Researcher: Which surface of the target does this 72-residue minibinder cover? The target is an HTH merR-type domain-containing protein from Actinomycetes.

Target sequence: MSDHVTIGAAAALFGLTPATLRWWERQGLLPVADRVGGRRVYDGTALRRIGLACLCTVVGDMPLHRAALVSNGSSTNTRWRRAVVTEIERLDRDLARLARADRYLRHLVQCVDDDPVADCAYLDAELVDCTPRGRCTESDLVAAARAAPRPGPAADGHEKRSRRDGIRSADGARCPACDGSFTPLRRGRPRTYCSARCRQRAHRTRGRISAG

Starting binder: QLVLGYSERQFLEFFAKFLKWLEEDGMEDINLDTLRWFMEDMMAEGAEDEENYEEDMEDFAEKMFAKIQELL

Backbone model:
Amino acid sequence: MSDHVTIGAAAALFGLTPATLRWWERQGLLPVADRVGGRRVYDGTALRRIGLACLCTVVGDMPLHRAALVSNGSSTNTRWRRAVVTEIERLDRDLARLARADRYLRHLVQCVDDDPVADCAYLDAELVDCTPRGRCTESDLVAAARAAPRPGPAADGHEKRSRRDGIRSADGARCPACDGSFTPLRRGRPRTYCSARCRQRAHRTRGRISAG
Amino acid sequence: QLVLGYSERQFLEFFAKFLKWLEEDGMEDINLDTLRWFMEDMMAEGAEDEENYEEDMEDFAEKMFAKIQELL
């Protein structure tokens, strides 16, 4: 009885909305909720699962498809652990970068009142460690700039730019059911299911609303 | 900032799915009505008798659309 709550209370507990929980369910972050009298109900285990989904997406900033491996409860142990390890490694890199920035900015604040470009002894080391300048072995910055590759369109205009017209994949534009060019270059997933939904709409409504 | 339980990345994933859905039938209008239609199609069914279902869906749509407008 008091071992479950409805979607409103479940969402509020985590600072979410019921719409977010329905979205997460459809995207696979959460399993289909149990229902009593047609309403979604959440017991302690379901609430813990919402909390885990929050930690993965809201706090951890994981892409939904990877977070779903962790929070849905349907993945093998190996798969969700791998997803978690990948995100831990990303977080560790971000933490290291932020820690280095914090140390440099604390040194910068201690630079005496003149232009920090002139007086900060740590600047060259930080440029090497924290910016792409460190890829160049020249110690002199003007020489490094002259040696650096230029990714500008004028300098390298032959790579993918000159093939941009050849990359347009008009071939994927044939819906098997409607067979028109499919502006479903969209319609969600790779169009197969646009095909199914598009197919269903084509059989039911396509001729009527396919003004586009 | 976490709007509707989303980080910026999660919001951009939602928005990208909306754009792909719009393009499927040649729809190009980004407005509250097309967003509502997308949500009806792409969200798990709510029971109409769930507490405040209509208000919650409308609030989500309005807040999500306001976020989309920040990108436009």
């Amino acid at each position: 009885m008091s071992d479950h709550v409805t979607i409103g209370a479940a969402a509020a507990l985590f600072g979410l909305t019921p719409a977010t929980l329905r979205w997460w369910e459809r995207q696979g972050l959460l399993p289909v909720a149990d229902r009593v009298g047609g309403r979604r109900v959440y017991d302690g285990t379901a609430l813990r699962r919402i909390g885990l989904a929050c930690l993965c997406t809201v706090v951890g900033d994981m892409p939904l498809h990877r977070a779903a491996l962790v929070s849905n409860g349907s993945s093998t142990n190996t798969r969700w652990r791998r997803a978690v390890v990948t995100e831990i490694e990303r977080l560790d890199r971000d933490l290291a970068r932020l820690a280095r920035a914090d140390r440099y900015l604390r040194h910068l604040v201690q630079c005496v009142d003149d232009d920090p470009v002139a007086d900060c002894a740590y600047l060259d080391a930080e440029l090497v460690d924290c910016t792409p300048r460190g890829r160049c072995t020249e110690s002199d910055l003007v020489a490094a700039a002259r040696a650096a590759p230029r990714p500008g369109p004028a300098a390298d205009g032959h790579e993918k730019r000159s093939r941009r017209d050849g990359i347009r994949s008009a071939d994927g534009a044939r819906c098997p059911a409607c067979d028109g060019s499919f502006t479903p270059l969209r319609r969600g997933r790779p169009r197969t299911y646009c095909s199914a939904r598009c197919r269903q709409r084509a059989h039911r409504t396509r001729g009527r609303i396919s003004a586009g | 900032q976490l709007v509707l339980g989303y980080s910026e990345r999660q919001f951009l994933e939602f928005f990208a799915k909306f754009l792909k859905w719009l393009e499927e039938d040649g729809m190009e209008d980004i407005n509250l009505d097309t967003l509502r239609w997308f949500m009806e199609d792409m969200m798990a069914e709510g029971a109409e008798d769930e507490e405040n279902y209509e208000e919650d869906m409308e609030d989500f749509a309005e807040k999500m659309f306001a976020k989309i407008q920040e990108l436009l």

Modeller: It covers a mostly helical patch around the target's Ala19, Arg22 and Trp23, flanked by a basic loop carrying Arg39 and Arg40 and by the stretch from Asp61 to Leu64. Nothing here rests on binding measurements; every structure and outcome is a prediction.

Researcher: Each step is compared with the working design, the best so far. What do L2M and E13R do to the starting binder?

Modeller: The pair ranks far worse. In the binder, loop residue Leu2 only grazes the target's Val58, while Glu13 in helix 1 rests against the target's Pro63 and Leu64 and hydrogen-bonds to the latter's backbone. The variant cannot be placed reliably. Losing a hydrogen-bond acceptor at 13 is a plausible cause, though neither swap is isolated.

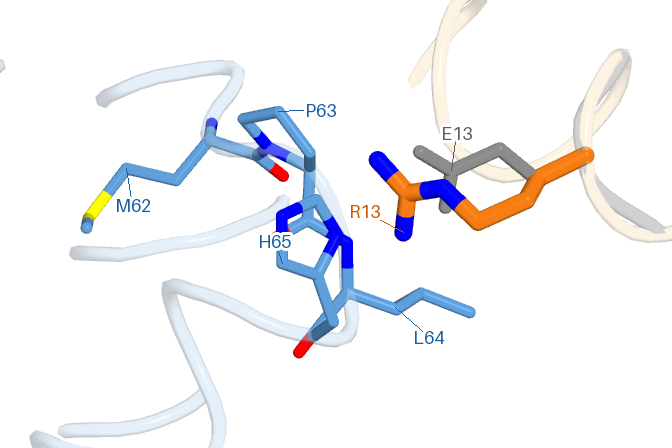
E13R beside the target's Met62, Pro63, Leu64 and His65, with the old side chain gray, the new one orange and target residues blue. Dashes in these pictures mark polar contacts in a single prediction; the text follows the consensus of the predictions, so the two can differ.

Researcher: What about W37Y with F38I, in helix 2?

Modeller: That is computed to be unfavorable. The binder's Trp37 has no stable target contact, but its Phe38 lies against the target's Trp23. Isoleucine may be a poor substitute for an aromatic partner there, although with two swaps and no dependable pose, that remains an inference.

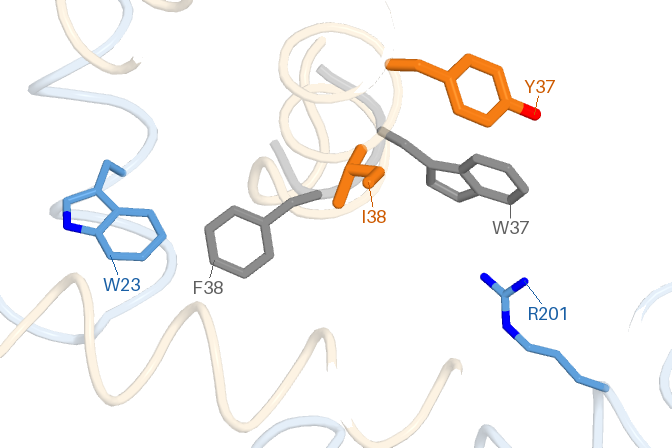
W37Y and F38I with the target's Trp23 and Arg201.

Researcher: And the loop swaps Y6M and E50A?

Modeller: By the model, this variant is far less likely to bind. Before the swaps, the binder's Tyr6 hydrogen-bonds to the target's Trp23, and its Glu50 forms salt bridges with the target's Arg22 and Arg40. Neither new side chain offers the same polar chemistry, but the resulting pose is uncertain and the cost cannot be divided between them.

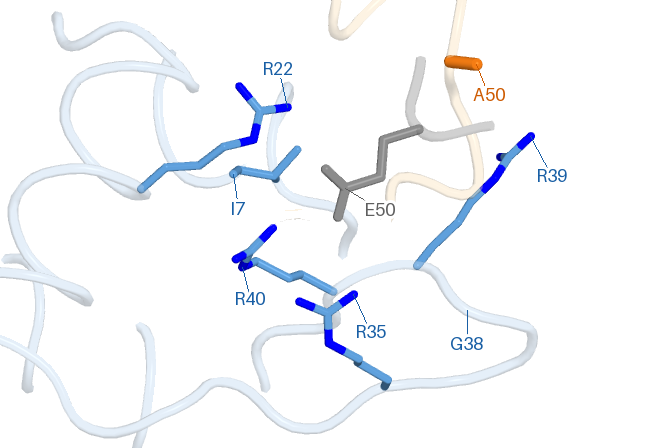
E50A among target residues including Ile7, Arg22, Arg39 and Arg40.

Researcher: How do R9M in helix 1 and F60V in helix 3 fare?

Modeller: They rank much worse. The binder's Arg9 makes a salt bridge with the target's Asp61 and hydrogen-bonds to its backbone, while the binder's Phe60 covers the target's Ala19. No trustworthy pose emerges afterward. Methionine removes the charge and valine shortens the nonpolar reach, so either could be responsible.

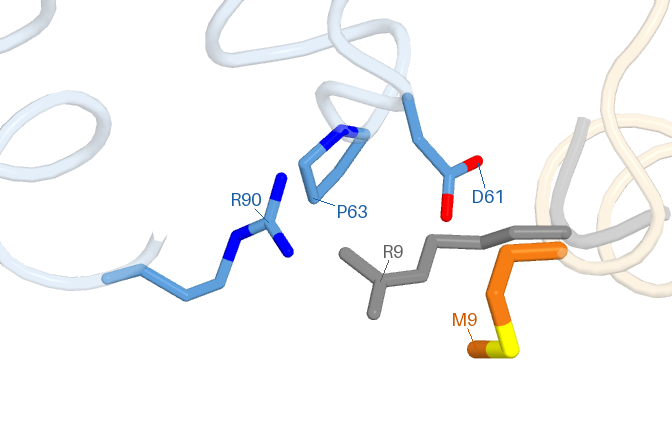
R9M near the target's Asp61, Pro63 and Arg90.

Researcher: What does Q10I do alone, in helix 1?

Modeller: It is computed to be strongly unfavorable. The binder's Gln10 fits against the target's Thr57 and Leu64 and hydrogen-bonds to the backbone of its Met62. With isoleucine, the binder has no well-defined placement, suggesting that this spot needs glutamine's polar tip or its long, unbranched stem.

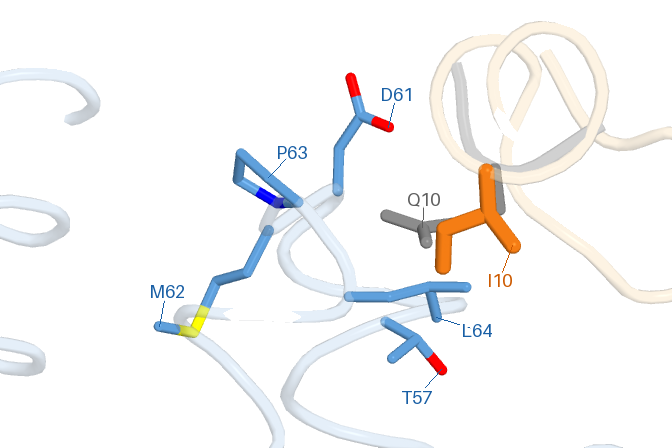
Q10I with the target's Thr57 and Asp61 through Leu64.

Researcher: Suppose it is Q10L, together with L19D in the same helix?

Modeller: That too ranks far worse, with no reliable pose. Leucine also lacks glutamine's amide. The binder's Leu19 has no lasting target contact, but aspartate there might destabilize the helix, so this step says less about position 10.

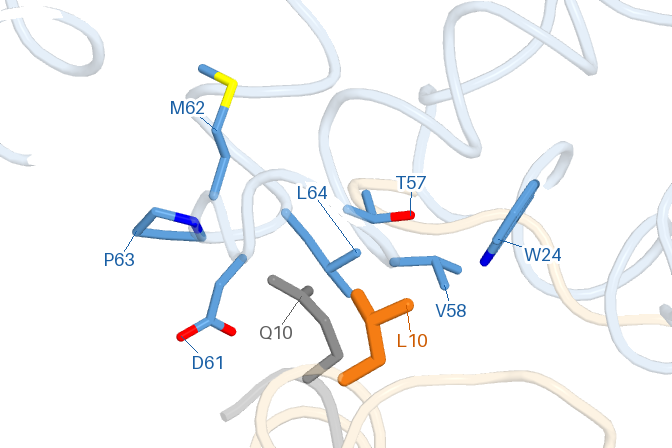
Q10L amid target residues including Trp24, Thr57, Met62 and Leu64.

Researcher: What happens with Y6V and D25N?

Modeller: The pair ranks far better, and both swaps enter the working design. At binder position 6, a hydrogen bond to the target's Trp23 gives way to valine packing against its Thr20. At 25, in helix 1, a salt bridge to the target's Arg187 is replaced by a backbone-to-backbone hydrogen bond with its Gly188. The binder shifts, bringing its Met43 onto the target's Ala19 and breaking its Ser7 bond to the target's Asp61. A smaller, nonpolar residue at 6 may help it settle, but neither swap can take the credit alone.

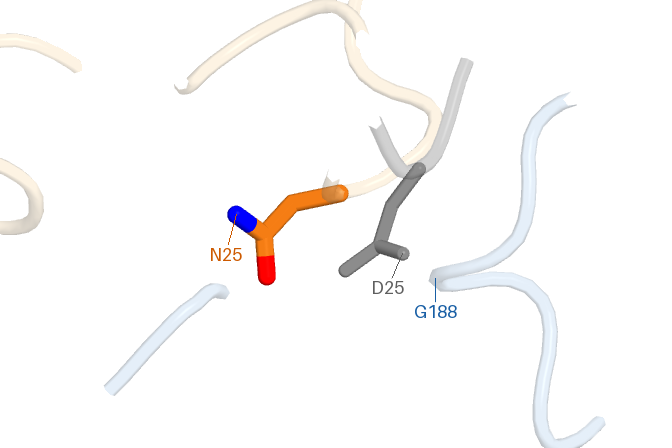
D25N beside the target's Gly188.

Researcher: How about A16E, in helix 1?

Modeller: Binding becomes less likely, by the model. Neither alanine nor glutamate holds a target contact here. The binder moves, so that its Ala44 meets the target's Arg22 and Glu25, while the binder's Val6, Gly46 and Ala47 lose contacts. The effect looks indirect, and the contacts do not clearly explain it.

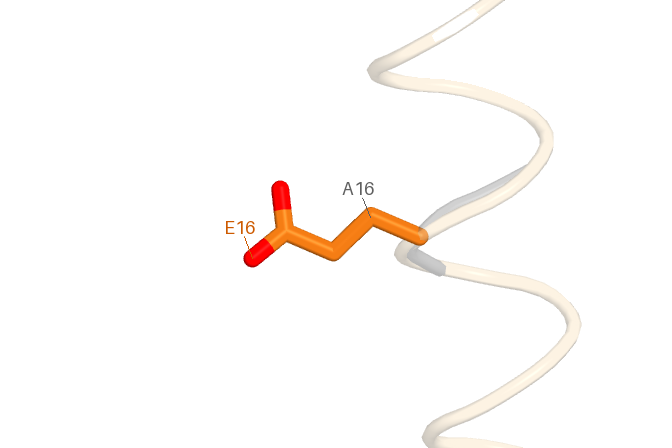
A16E on the binder, with no target residue near enough to draw.

Researcher: And V6S?

Modeller: Serine ranks far worse than valine. The binder's Val6 leans on the target's Thr20, whereas the variant has no convincing placement. A small polar group may suit this loop position less than a side chain with nonpolar bulk.

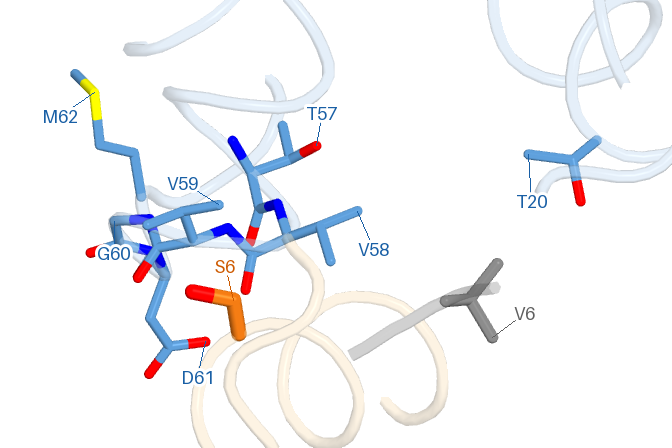
V6S with the target's Thr20 and Thr57 through Met62.

Researcher: How does F38M fare on its own?

Modeller: The model makes it much less likely to bind. The swap removes the binder ring that lies against the target's Trp23, and the pose becomes uncertain. Methionine is nonpolar, as is the isoleucine tried earlier, so hydrophobicity alone seems insufficient. A flat, rigid ring probably fits the tryptophan better.

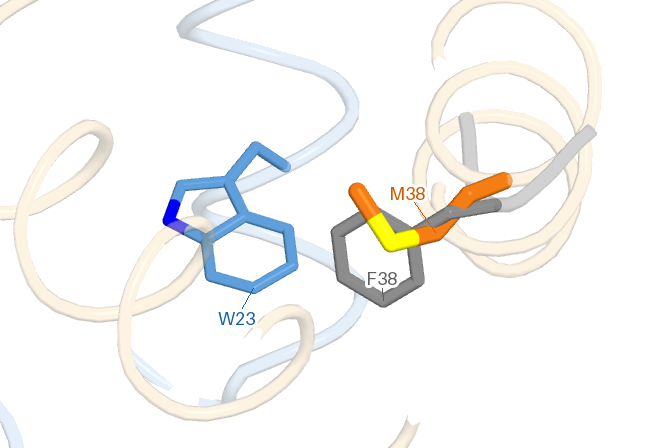
F38M next to the target's Trp23.

Researcher: What comes of R9T with the loop swap D49S?

Modeller: Together they are computed to be highly unfavorable. In a shifted pose, the binder's Thr9 still hydrogen-bonds to the target's Asp61, but the salt bridge and the packing against Asp61 and Pro63 are gone. Binder position 49 trades a hydrogen bond with the target's Arg39 for one with its Gly38. Arginine's lost charge and reach are a likely cause, though D49S may contribute.

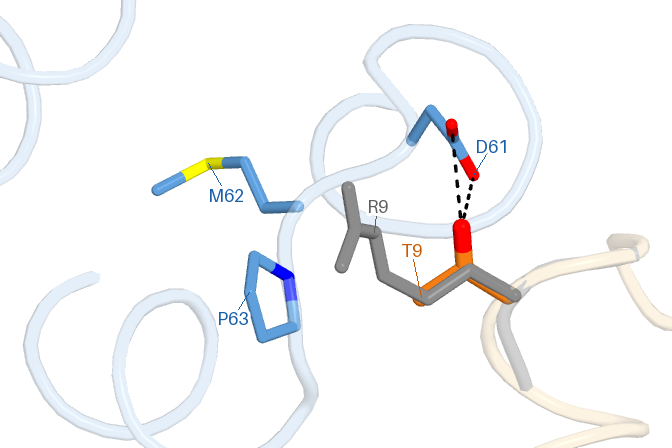
R9T with the target's Asp61, Met62 and Pro63.

Researcher: What about A44G, in the loop after helix 2?

Modeller: It ranks better and joins the working design. Neither residue keeps a regular contact with the target at this point, and as the binder shifts, its Val6 eases off the target's Thr20. The contacts do not account for the gain. Glycine might let the loop adopt a less strained shape.

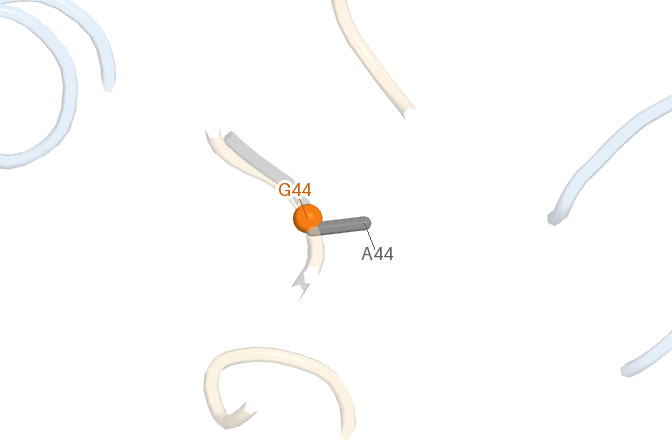
A44G on the binder, with no target residue close enough to show.

Researcher: And Q10D combined with W37A?

Modeller: That variant ranks far worse. In the working design, the binder's Gln10 now hydrogen-bonds to the target's Trp24 and Thr57 and nestles against both, as well as Leu64. Aspartate bonds to the target's Trp23 and Trp24 and still touches Leu64, but loses Thr57. As the pose changes, the binder's Leu4, Asp41 and Ala47 give up contacts, while its Met57 gains one with the target's Ala19. A shorter, charged side chain may fit this partly nonpolar spot poorly. Binder position 37 has no persistent target contact either way, but removing so large a residue could disturb the fold.

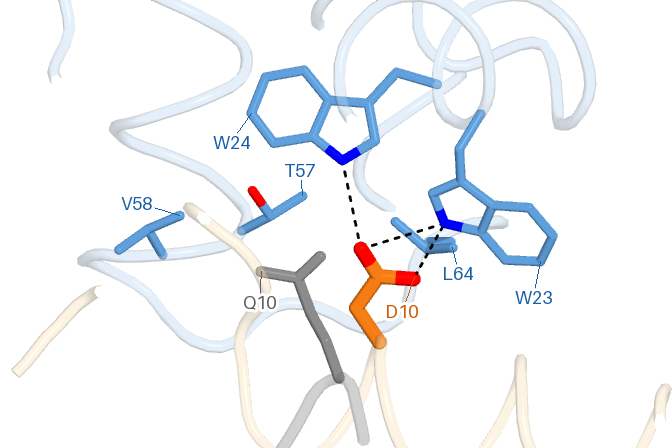
Q10D among the target's Trp23, Trp24, Thr57, Val58 and Leu64.

Researcher: What do E48G in the loop and M57I in helix 3 do?

Modeller: They leave the design far less likely to bind, by the model. The binder's Glu48 has no settled partner on the target, and its Met57 only brushes the target's Ala19 and Arg22. The variant cannot be positioned with confidence, so contacts explain little. A looser loop or a beta-branched residue in the helix could alter the binder's own shape.

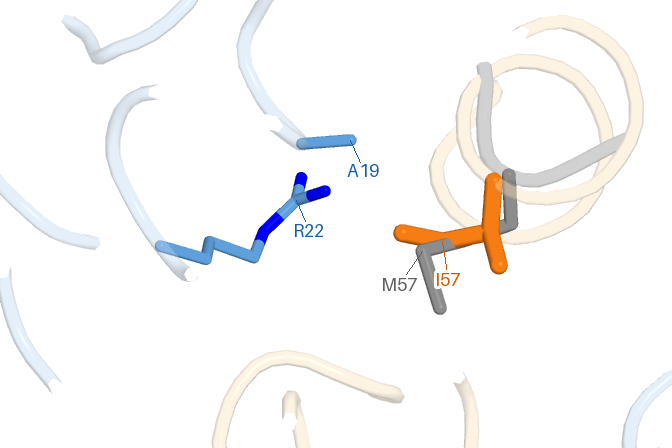
M57I near the target's Ala19 and Arg22.

Researcher: Suppose it is M57Y, with W21Y in helix 1?

Modeller: This combination is computed to be unfavorable. The binder's Tyr57 makes no stable target contact. Its Trp21 has none by this stage either, and Tyr21 merely skims the target's Leu185 and Arg191. The binder moves, gaining contacts with the target's Arg191, Cys194 and Arg199 but losing some with Ala19, Arg22 and Gln27. The new contacts may not make up for those lost on the main patch.

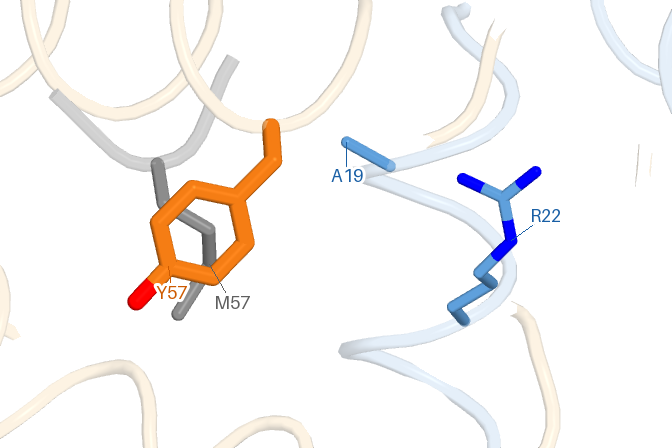
M57Y with the target's Ala19 and Arg22.

Researcher: How do V6M and K17A fare?

Modeller: They are computed to be favorable, and the working design takes both. Methionine at binder position 6 only grazes the target's Thr20, as valine now does. In helix 1, the binder's Ala17 keeps lysine's contact with the target's Trp23 but gives up the packing and hydrogen bond with Gln27. In the shifted pose, the binder's Glu50 reaches the target's Ile7, and its Gln10 leaves the target's Trp24. Alanine may steady the helix, but the contacts give no clear reason for the gain, and neither swap is isolated. Since methionine is tolerated at 6 here, E50A looks the likelier cause of that earlier pair's drop, though the surrounding sequence differs.

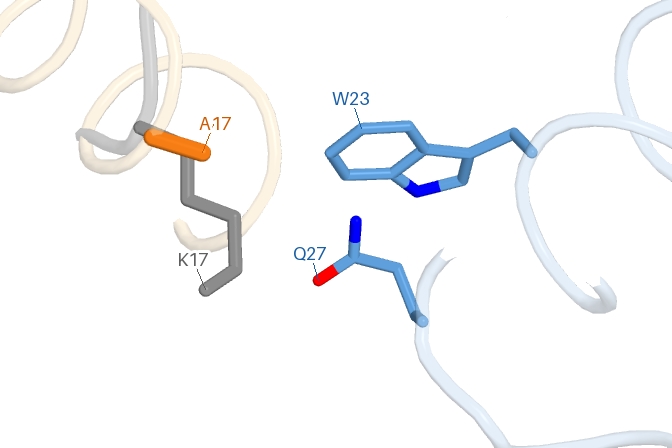
K17A beside the target's Trp23 and Gln27.

Researcher: What happens with E50D?

Modeller: It ranks about the same, so the working design keeps glutamate. The binder's Glu50 forms salt bridges with the target's Arg22 and Arg40, hydrogen-bonds to the latter's backbone, and lies against Ile7, Arg39 and Arg40. With aspartate the pose shifts, leaving only light contact with the target's Ile7, Gly8, Pro18 and Arg39. The contacts do not explain why this costs so little. Perhaps a negative charge near these arginines is enough without direct salt bridges.

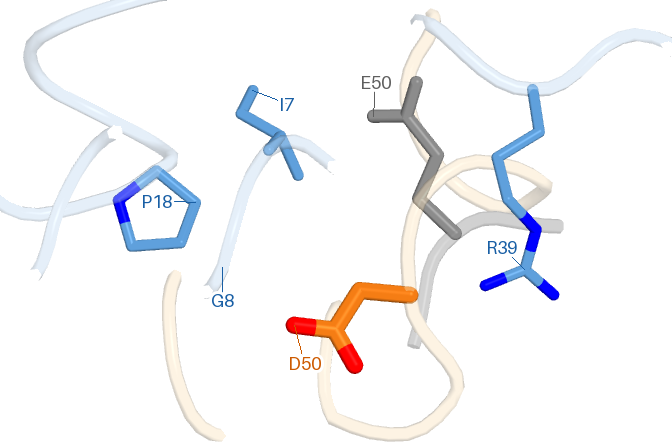
E50D with the target's Ile7, Gly8, Pro18 and Arg39.

Researcher: And R9M together with M43W in helix 2?

Modeller: The pair ranks worse. The binder's Trp43 keeps methionine's contacts with the target's Arg22 and Trp23, and adds packing and a hydrogen bond to the backbone at Ala19. The binder's Gln10 also regains bonds to the target's Trp24 and Thr57 as the pose shifts. But Met9 scarcely reaches the target's Asp61 to Pro63, where arginine has its salt bridge, and the binder's Ala17, Asp41 and Gly46 lose contacts. Every step that replaces Arg9 ranks lower, which suggests it matters, though each includes a second swap.

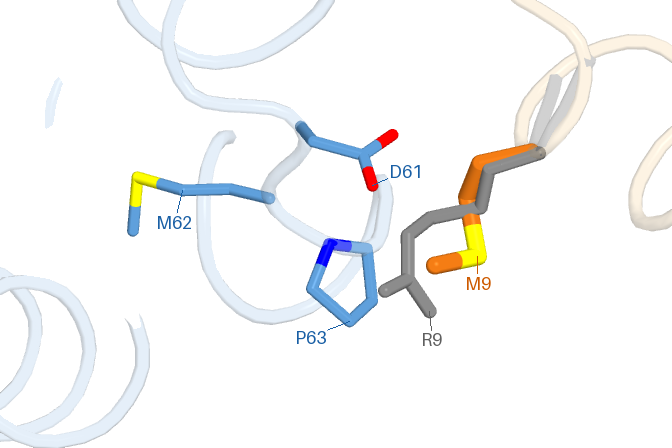
R9M beside the target's Asp61, Met62 and Pro63.

Researcher: Which design is the best overall?

Modeller: The one carrying Y6M, K17A, D25N and A44G relative to the start. It ranks far better than the starting binder, and its interface is predicted with confidence.

Final binder: QLVLGMSERQFLEFFAAFLKWLEENGMEDINLDTLRWFMEDMMGEGAEDEENYEEDMEDFAEKMFAKIQELL

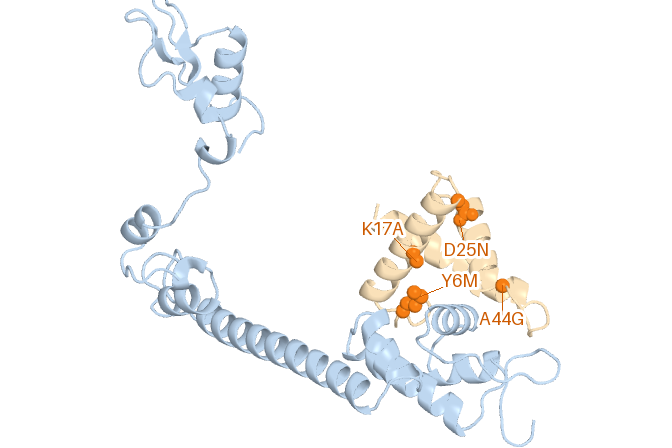
The whole final complex, with the target pale blue, the binder pale orange and the side chains that differ from the start as orange spheres.

Researcher: So what does this target want from a binder?

Modeller: The predictions favor a nonpolar cluster around the target's Trp23, built from the binder's Phe14, Ala17, Phe38, Met42 and Met43, with an aromatic ring at 38. In helix 3, the binder's Tyr53 and Phe60 extend the cover to the target's Arg22 and Ala19.

At the edges they favor matching polar groups: arginine at binder position 9 for the target's Asp61, glutamate at 13 for the backbone of its Leu64, and either acidic residue at 50 near its Arg22 and Arg40. The evidence for 9 and 13 comes only from paired swaps. Glutamine outranks every replacement tried at 10, although it is not among the final design's main contacts.

They also favor glycine at 44 and, as parts of pairs, valine or methionine at 6, alanine at 17 and asparagine at 25. They argue against serine at 6, an uncharged residue at 9, a branched nonpolar or short acidic one at 10, glutamate at 16, and giving up the ring that faces the target's Trp23.